# Reading an antibody interface on a bacterial sulfurtransferase

A methionine stands out on this sulfurtransferase from Gammaproteobacteria: a hydrophobic side chain flanked by a glutamate and an arginine at the end of a helix. Both chains of the starting antibody Fv lean against it.

Target: MPAESRIETLQTDEEGFLLDPADWDRELAEEIARTENIEMTPDHWLVVDFVREYYEMRHSVPENRTLLRYLKERLGEEKATRKRLHALFPYGYGRQACKIAGMRKPRKLMLDV

Starting Fv: VH: QVQLQESGPGLVKPSETLSLTCTVSGFSISEIFWHWVRQAPGKGLEWLGVIALLDETEYNTPFTSRLTISVDTSKNQFSLKLSSVTAADTAVYYCARYDVTYGFHWGQGTLVTVSS VL: EIVLTQSPDFQSVTPKEKVTITCRASQSVSYYLHWYQQKPDQSPKLLIKHATQLQSGIPSRFSGSGSGTDFTLTINSLEAEDAATYYCQQTQSLPLTFGQGTKLEIK

This is the structural model for those sequences.
């Protein structure tokens, strides 16, 4: 018999953001990504991990220019574009990457979709 | 796989500047958050500050006038300078990277003694 | 600044006993509370992240509980190698702060 999905047993808000970030791990992150029709790649993980790290220290979502500066340092200038970021997260990294990262929805979510 | 190694003089005279370097291997220094923490002999851990994104610094309140954290990307290093030191600044100094999954990745620590 | 107060400061314990260490925050840290073990002449080692998440490679006798302001580290059946100093750390707010530490010794 198939195991019950962890997402179905966990508490989320009405938009699907995890209410208890302590429940998060990379397996849960991949399950959340699939609900967003995203198959995680290394480039997806770079963004998700950065957003989690940034939020852990700053308690905010990084602005687009901050994220692109980080990506430029890791992936080079050709991959550090708004077009590439949109291809990774079609509905905006602020919504999709934060959700996959297991964050509570930030009160002042800054989106540059 | 991330390795952090502190280096610098183990003895510093009072009123002078304590200067340490953390050499990073296994990760690029452009990773987002690089910290300094210290521990006086027989005492607890004290967070000193962080440098983020190569140039965004935050310092613990007692150190805001004396502490500078900086980065040298060409050497994959970040550094600490603590001015006007006293015997109270004698401690083991750790550099660290904060990882959301694994917490702090700590260096080995280096003892700095402030003495005449 | 968020002050973390651990209790007790020191405890001498018999092997196989259950040990409980508390950490109280001066204001809410939500789940951003972490536990470290430090042995002499070593860097601190992460045991529990985000109040309750046991780190890979850490024995299951360690567990964490709590949220907000009151947190507990539990060692369910103490072993000799658990003699160390334990620190809580909060990452809810800069400056990052640590508890004063709890030293465990084996009788």
């Amino acid at each position: 018999m198939p195991a019950e999905s962890r997402i179905e047993t966990l508490q989320t808000d009405e938009e699907g953001f995890l209410l208890d970030p302590a429940d998060w791990d990379r397996e849960l992150a991949e399950e959340i990504a699939r609900t967003e029709n995203i198959e995680m790649t290394p480039d997806h993980w770079l963004v998700v991990d950065f957003v989690r790290e940034y939020y852990e220290m700053r308690h905010s979502v990084p602005e687009n220019r901050t994220l692109l500066r980080y990506l430029k340092e890791r992936l080079g200038e050709e991959k550090a574009t708004r077009k590439r970021l949109h291809a990774l997260f079609p509905y905006g990294y602020g919504r999709q990457a934060c959700k996959i990262a297991g964050m509570r929805k930030p009160r002042k979510l800054m989106l540059d979709v | 796989q991330v390795q952090l190694q502190e280096s610098g003089p183990g003895l510093v005279k009072p009123s002078e500047t304590l200067s340490l370097t953390c050499t990073v291997s296994g990760f690029s220094i452009s990773e987002i958050f690089w910290h300094w923490v210290r521990q006086a002999p027989g005492k607890g851990l004290e967070w000193l500050g962080v440098i983020a994104l190569l140039d965004e610094t935050e310092y613990n309140t007692p150190f805001t006038s004396r502490l500078t954290i900086s980065v040298d990307t060409s050497k994959n290093q970040f550094s600490l300078k603590l001015s006007s030191v006293t015997a109270a600044d004698t401690a083991v100094y750790y550099c660290a990277r904060y990882d959301v999954t694994y917490g702090f990745h700590w260096g080995q620590g280096t003892l700095v003694t402030v003495s005449s | 600044e968020i002050v973390l107060t651990q209790s007790p400061d020191f405890q001498s314990v018999t092997p196989k006993e259950k040990v409980t260490i508390t950490c109280r925050a001066s204001q809410s840290v939500s789940y951003y509370l972490h536990w470290y073990q430090q042995k002499p002449d070593q860097s601190p080692k992460l045991l529990i992240k985000h109040a309750t998440q046991l780190q890979s490679g850490i024995p299951s006798r360690f567990s964490g509980s709590g949220s907000g302001t009151d947190f507990t580290l539990t060692i369910n059946s103490l072993e000799a190698e658990d003699a160390a100093t334990y620190y809580c750390q909060q990452t809810q707010s800069l400056p990052l702060t640590f508890g004063q530490g709890t030293k465990l010794e084996i009788k």

Every structure and outcome here is a model's prediction, presumably reasonable but never measured. Antibody residues carry H: or L: and are numbered sequentially along each chain, while target residues have no prefix. Each step starts from, and is compared with, the best design so far.

## Step 1: H:E58L

Leucine replaces H:Glu58 in CDR-H2, a salt-bridge partner of Arg58. Predicted affinity is lower, so the starting design stands. The variant cannot be placed reliably, but losing the charge pair is the likely cost.

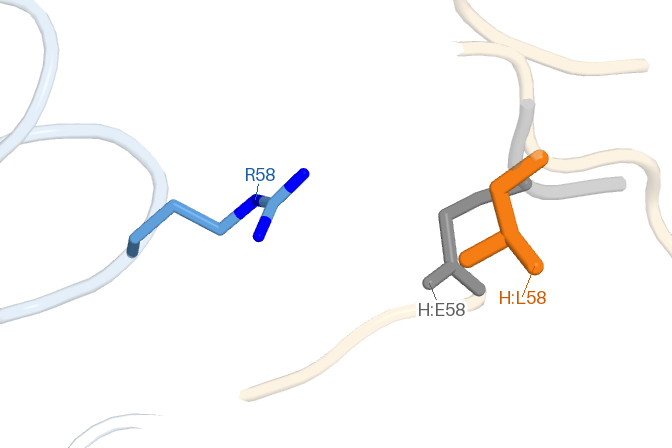
H:E58L beside Arg58, with the old side chain gray, the new one orange and target residues blue. In every panel, a dashed line is a polar contact in that particular model; only those that persist from model to model count as bonds in the text.

## Step 2: H:L53N/L:Y32N

H:Leu53 in CDR-H2 rests on Phe50 and hydrogen-bonds to Arg69 through its backbone, while L:Tyr32 in CDR-L1 lies against Glu56. With asparagine at both, the Fv is a far poorer predicted binder, and neither swap stays. No trustworthy pose emerges. Small polar amides probably cannot replace this packing, though the blame cannot be divided.

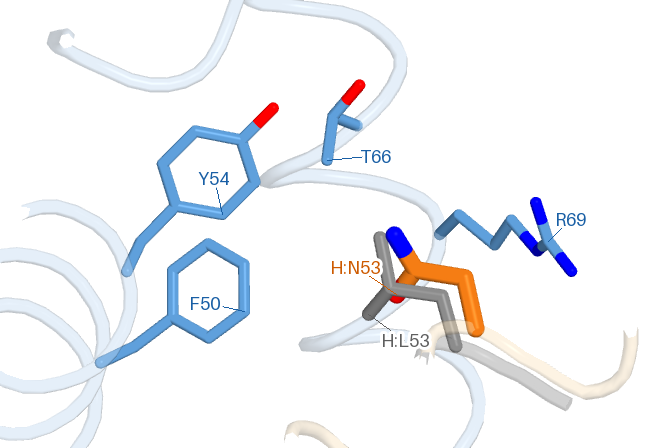
H:L53N, laid onto the earlier design's pose, near Phe50, Tyr54, Thr66 and Arg69.

## Step 3: H:T101Y

H:Thr101 in CDR-H3 has no lasting contact with the target. Tyrosine here is predicted to boost binding and is carried forward. It lies against Trp24, Arg26 and Asp49 and hydrogen-bonds to Asp49. A long aromatic side chain with a polar tip seems to suit a mixed patch that threonine can hardly reach.

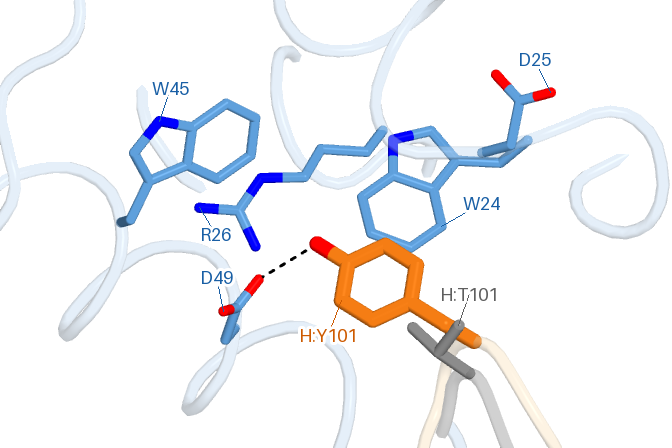
H:T101Y with Trp24, Arg26, Trp45 and Asp49.

## Step 4: H:F33Y/H:Y101L

H:Phe33 in CDR-H1 sits among Glu53, Tyr54, Met57 and Arg58, and H:Tyr101 covers Trp24, Arg26 and Asp49. The double swap is expected to give a much weaker binder and is dropped. The pose is uncertain. Leucine lacks tyrosine's ring and hydroxyl, and an added hydroxyl at H:33 may fit poorly.

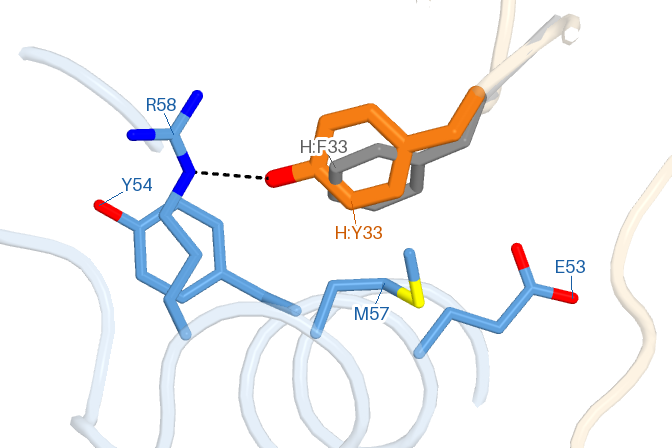
H:F33Y among Glu53, Tyr54, Met57 and Arg58.

## Step 5: H:I32Y/H:Y98L

H:Ile32 in CDR-H1 touches Glu53. H:Tyr98 in CDR-H3 lies across Glu56 and Met57, hydrogen-bonding to the glutamate. Predicted affinity is far lower with both swapped, so neither change survives. Without a dependable pose, crowding at H:32 and lost aromatic packing at H:98 are only possibilities.

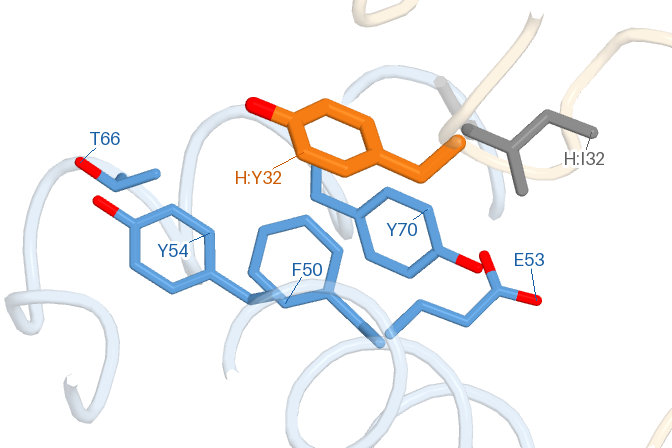
H:I32Y near Phe50, Glu53, Tyr54 and Tyr70.

## Step 6: H:L54M

H:Leu54 in CDR-H2 leans on Glu73. Methionine leaves predicted affinity about the same, and leucine stays. The new side chain finds no consistent partner, suggesting that this particular contact is dispensable.

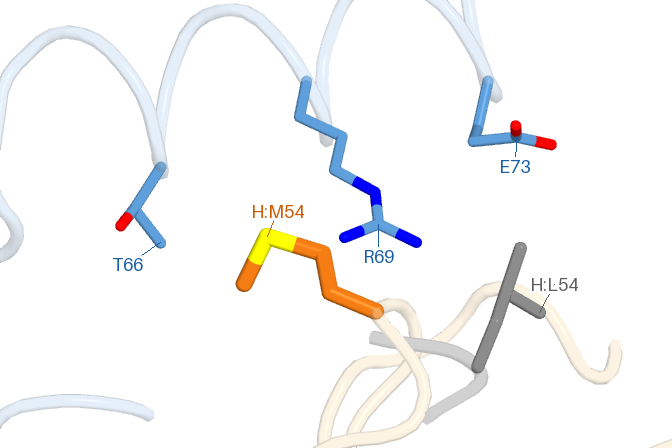
H:L54M near Thr66, Arg69 and Glu73.

## Step 7: H:F33Y/L:Q53T

H:Phe33, nestled against Glu53, Tyr54, Met57 and Arg58, again becomes tyrosine. Threonine replaces L:Gln53 in CDR-L2, which hydrogen-bonds to the backbone of Ala22. The pair is predicted to diminish binding sharply and is discarded. The complex is too uncertain to inspect, though sharing H:F33Y with step 4 makes that swap a suspect.

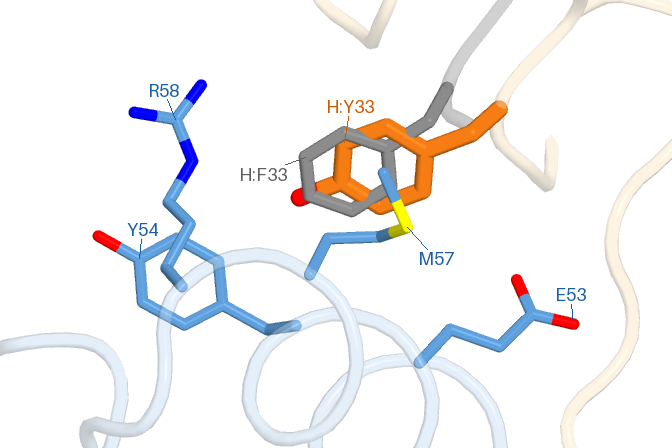
H:F33Y facing Glu53, Tyr54, Met57 and Arg58.

## Step 8: H:F104W/L:L94F

Neither H:Phe104 in CDR-H3 nor L:Leu94 in CDR-L3 touches the target consistently. Enlarging both gives a better predicted binder, now the best design so far. Both new rings reach Met57, and H:Ile32 picks up Tyr54. Methionine's polarizable sulfur pairs well with aromatic faces, which may explain the gain, but neither swap can be credited alone.

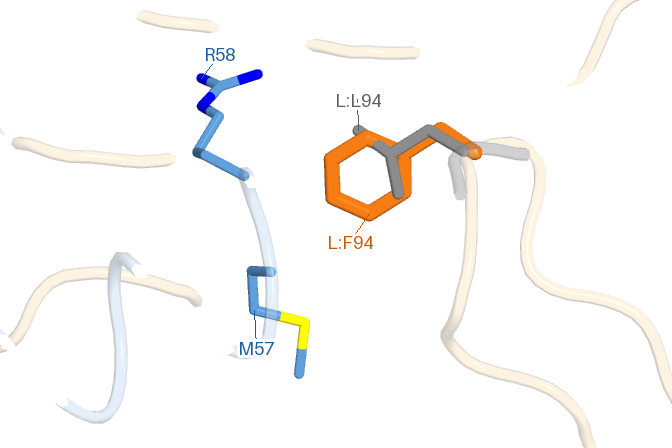
L:L94F beside Met57 and Arg58.

## Step 9: H:R97T/H:Y98F

In CDR-H3, H:Arg97 forms a salt bridge with Glu53, and H:Tyr98 hydrogen-bonds to Glu56. Swapping both makes little difference to predicted affinity, and the pair is not adopted. Both polar links vanish, yet H:Phe98 still covers Glu56 and Met57. The ring may matter more than these bonds, whose partners could be satisfied by water instead.

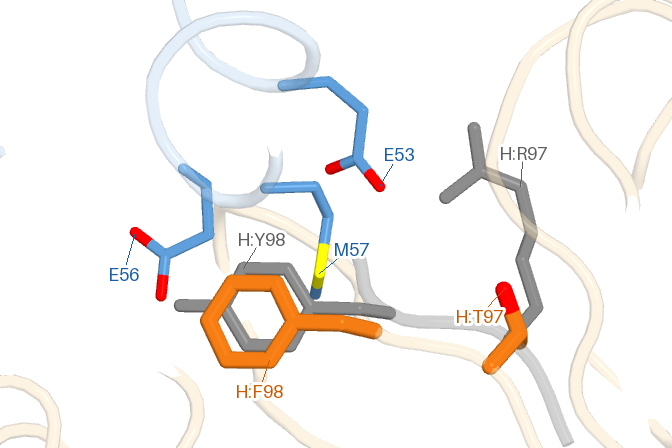
H:R97T/H:Y98F with Glu53, Glu56 and Met57.

## Step 10: H:F33Y/L:Q53T

The swaps of step 7 return on the updated design, where H:Phe33 contacts Glu53, Met57 and Arg58 and L:Gln53 only grazes Ala22. The variant is expected to be a weaker binder and is set aside. H:Tyr33 hydrogen-bonds to Arg58 and L:Thr53 meets Ala22, but H:Glu56 loses a salt bridge to Arg58. The hydroxyl may compete for that arginine, although its effect is not isolated.

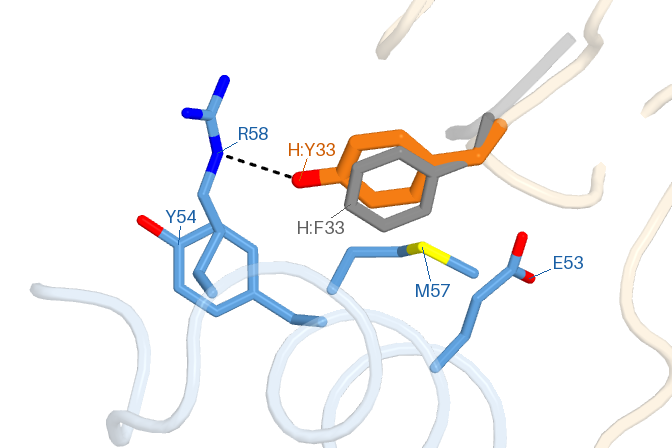
H:F33Y against Glu53, Tyr54, Met57 and Arg58.

## Step 11: H:I32H

H:Ile32 now tucks against Phe50, Tyr54, Tyr70 and Glu53. Histidine makes a poorer predicted binder, so isoleucine remains. The imidazole hydrogen-bonds to Glu53 but loses the aromatic neighbors, apparently a poor trade in a largely hydrophobic pocket.

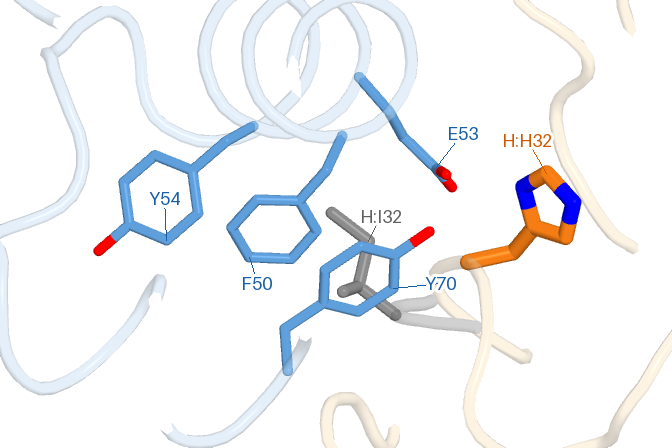
H:I32H among Phe50, Glu53, Tyr54 and Tyr70.

## Step 12: H:Y98F/H:Y101T

H:Tyr98, on Glu56 and Met57, loses its hydroxyl, and H:Tyr101, on Trp24, Arg26 and Asp49, reverts to threonine. Predicted affinity is lower, and both tyrosines stay. H:Phe98 keeps its packing, whereas H:Thr101 merely brushes Arg26. Given steps 3 and 9, the reversion is the likelier cause.

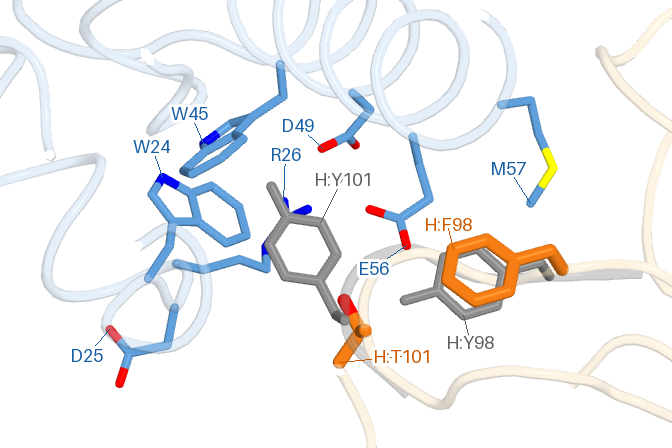
H:Y98F/H:Y101T with Trp24, Arg26, Asp49, Glu56 and Met57.

## Step 13: H:S28Y

H:Ser28 in CDR-H1 has no regular partner on the target. With tyrosine, predicted binding is essentially unchanged, and the swap is left behind. The ring does reach Arg74, but a contact with a flexible side chain at the rim may be worth little.

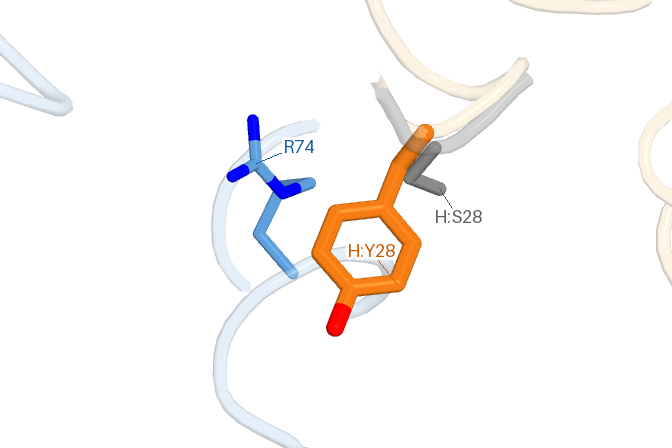
H:S28Y beside Arg74.

## Step 14: H:I32W/L:Q92H

Tryptophan replaces H:Ile32 among Phe50, Glu53, Tyr54 and Tyr70, and histidine replaces L:Gln92 in CDR-L3, whose backbone hydrogen-bonds to His59. The result is a far poorer predicted binder and goes no further. The backbone bond survives, while H:Trp32 lies against Asp49, Phe50 and Glu53, away from both tyrosines. The indole is probably too large for the pocket, though the light-chain swap may contribute.

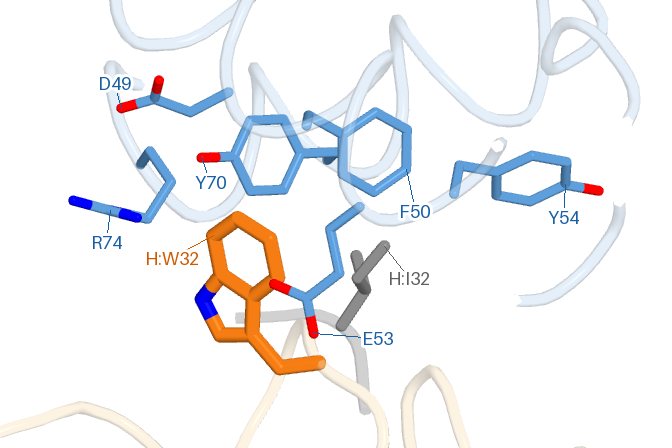
H:I32W near Asp49, Phe50, Glu53, Tyr54 and Tyr70.

## Step 15: H:S30T

H:Ser30 in CDR-H1 skims Tyr70, Glu73 and Arg74. Predicted affinity is higher with threonine, which joins the best design so far. H:Thr30 hydrogen-bonds to Arg74, perhaps because the added methyl holds the hydroxyl in a useful orientation.

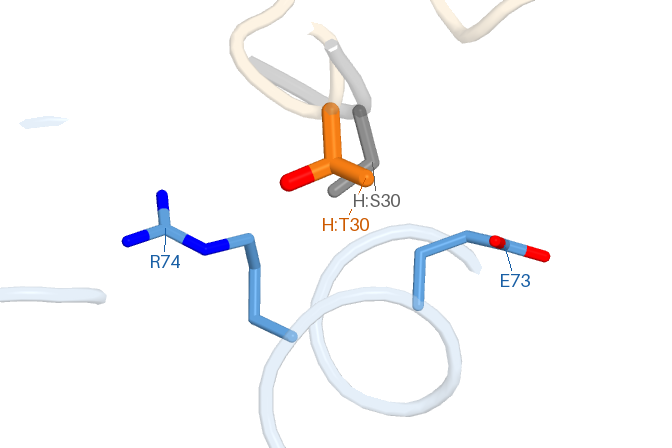
H:S30T beside Glu73 and Arg74.

## Step 16: H:Y101F

H:Tyr101 lies against Trp24 and now hydrogen-bonds to both Arg26 and Asp49. Removing its hydroxyl is predicted to diminish binding, so tyrosine is retained. Phenylalanine still touches Trp24 and Arg26, but those hydrogen bonds disappear, as does the one from H:Thr30 to Arg74. The hydroxyl thus appears to add something beyond the ring's packing.

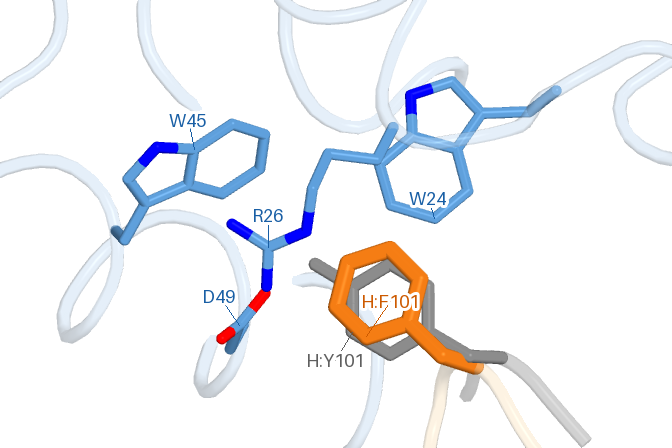
H:Y101F with Trp24, Arg26, Trp45 and Asp49.

## Step 17: H:L54S

Serine replaces H:Leu54, which rests on Glu73. This Fv is expected to be a weaker binder and is not kept. Serine makes no persistent contact, and L:Tyr32 slips off Glu56. Since methionine also loses Glu73 without a penalty, hydrophobic bulk may be what counts, possibly by supporting the loop. The contacts alone do not settle it.

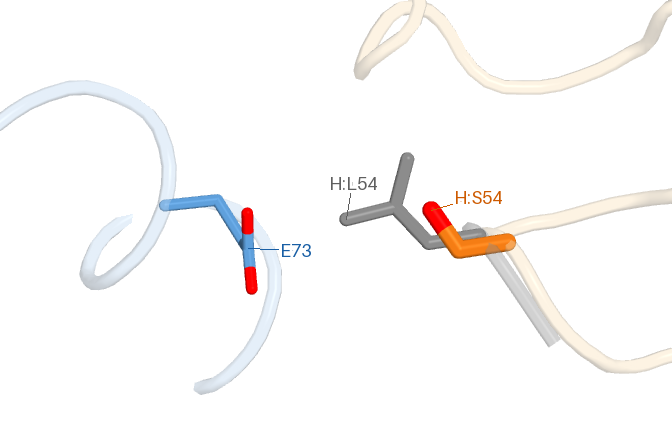
H:L54S beside Glu73.

## The best design overall

The top-ranked variant carries H:S30T/H:T101Y/H:F104W/L:L94F. It is a far better predicted binder than the starting Fv, and its interface is modelled with moderate confidence.

Final Fv: VH: QVQLQESGPGLVKPSETLSLTCTVSGFSITEIFWHWVRQAPGKGLEWLGVIALLDETEYNTPFTSRLTISVDTSKNQFSLKLSSVTAADTAVYYCARYDVYYGWHWGQGTLVTVSS VL: EIVLTQSPDFQSVTPKEKVTITCRASQSVSYYLHWYQQKPDQSPKLLIKHATQLQSGIPSRFSGSGSGTDFTLTINSLEAEDAATYYCQQTQSFPLTFGQGTKLEIK

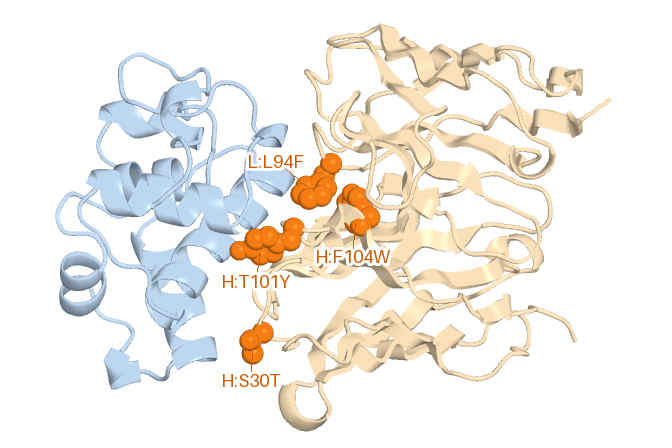
The final complex, with the target pale blue, the Fv pale orange and side chains that differ from the start as orange spheres.

## What this target wants

The predictions favor aromatic rings around Met57 and Arg58. In the final model, H:Phe33, H:Tyr98 and H:Trp104 meet the methionine, while L:Phe94 lies against the arginine. The patch of Phe50, Tyr54 and Tyr70 appears to prefer medium-sized aliphatic side chains, here H:Ile32 and H:Leu53, with leucine or methionine nearby at H:54.

Around this core, the models favor well-placed polar groups: tyrosine at H:101 for Arg26 and Asp49, threonine at H:30 for Arg74, and an acid at H:58 for Arg58. The H:Arg97 salt bridge and the H:Tyr98 hydroxyl look dispensable.

The predictions argue against histidine at H:32, serine at H:54, leucine at H:58 and losing the hydroxyl at H:101. Large rings at H:32, tyrosine at H:33, leucine at H:98 and asparagine at H:53 or L:32 also look unfavorable, though that evidence comes only from paired swaps.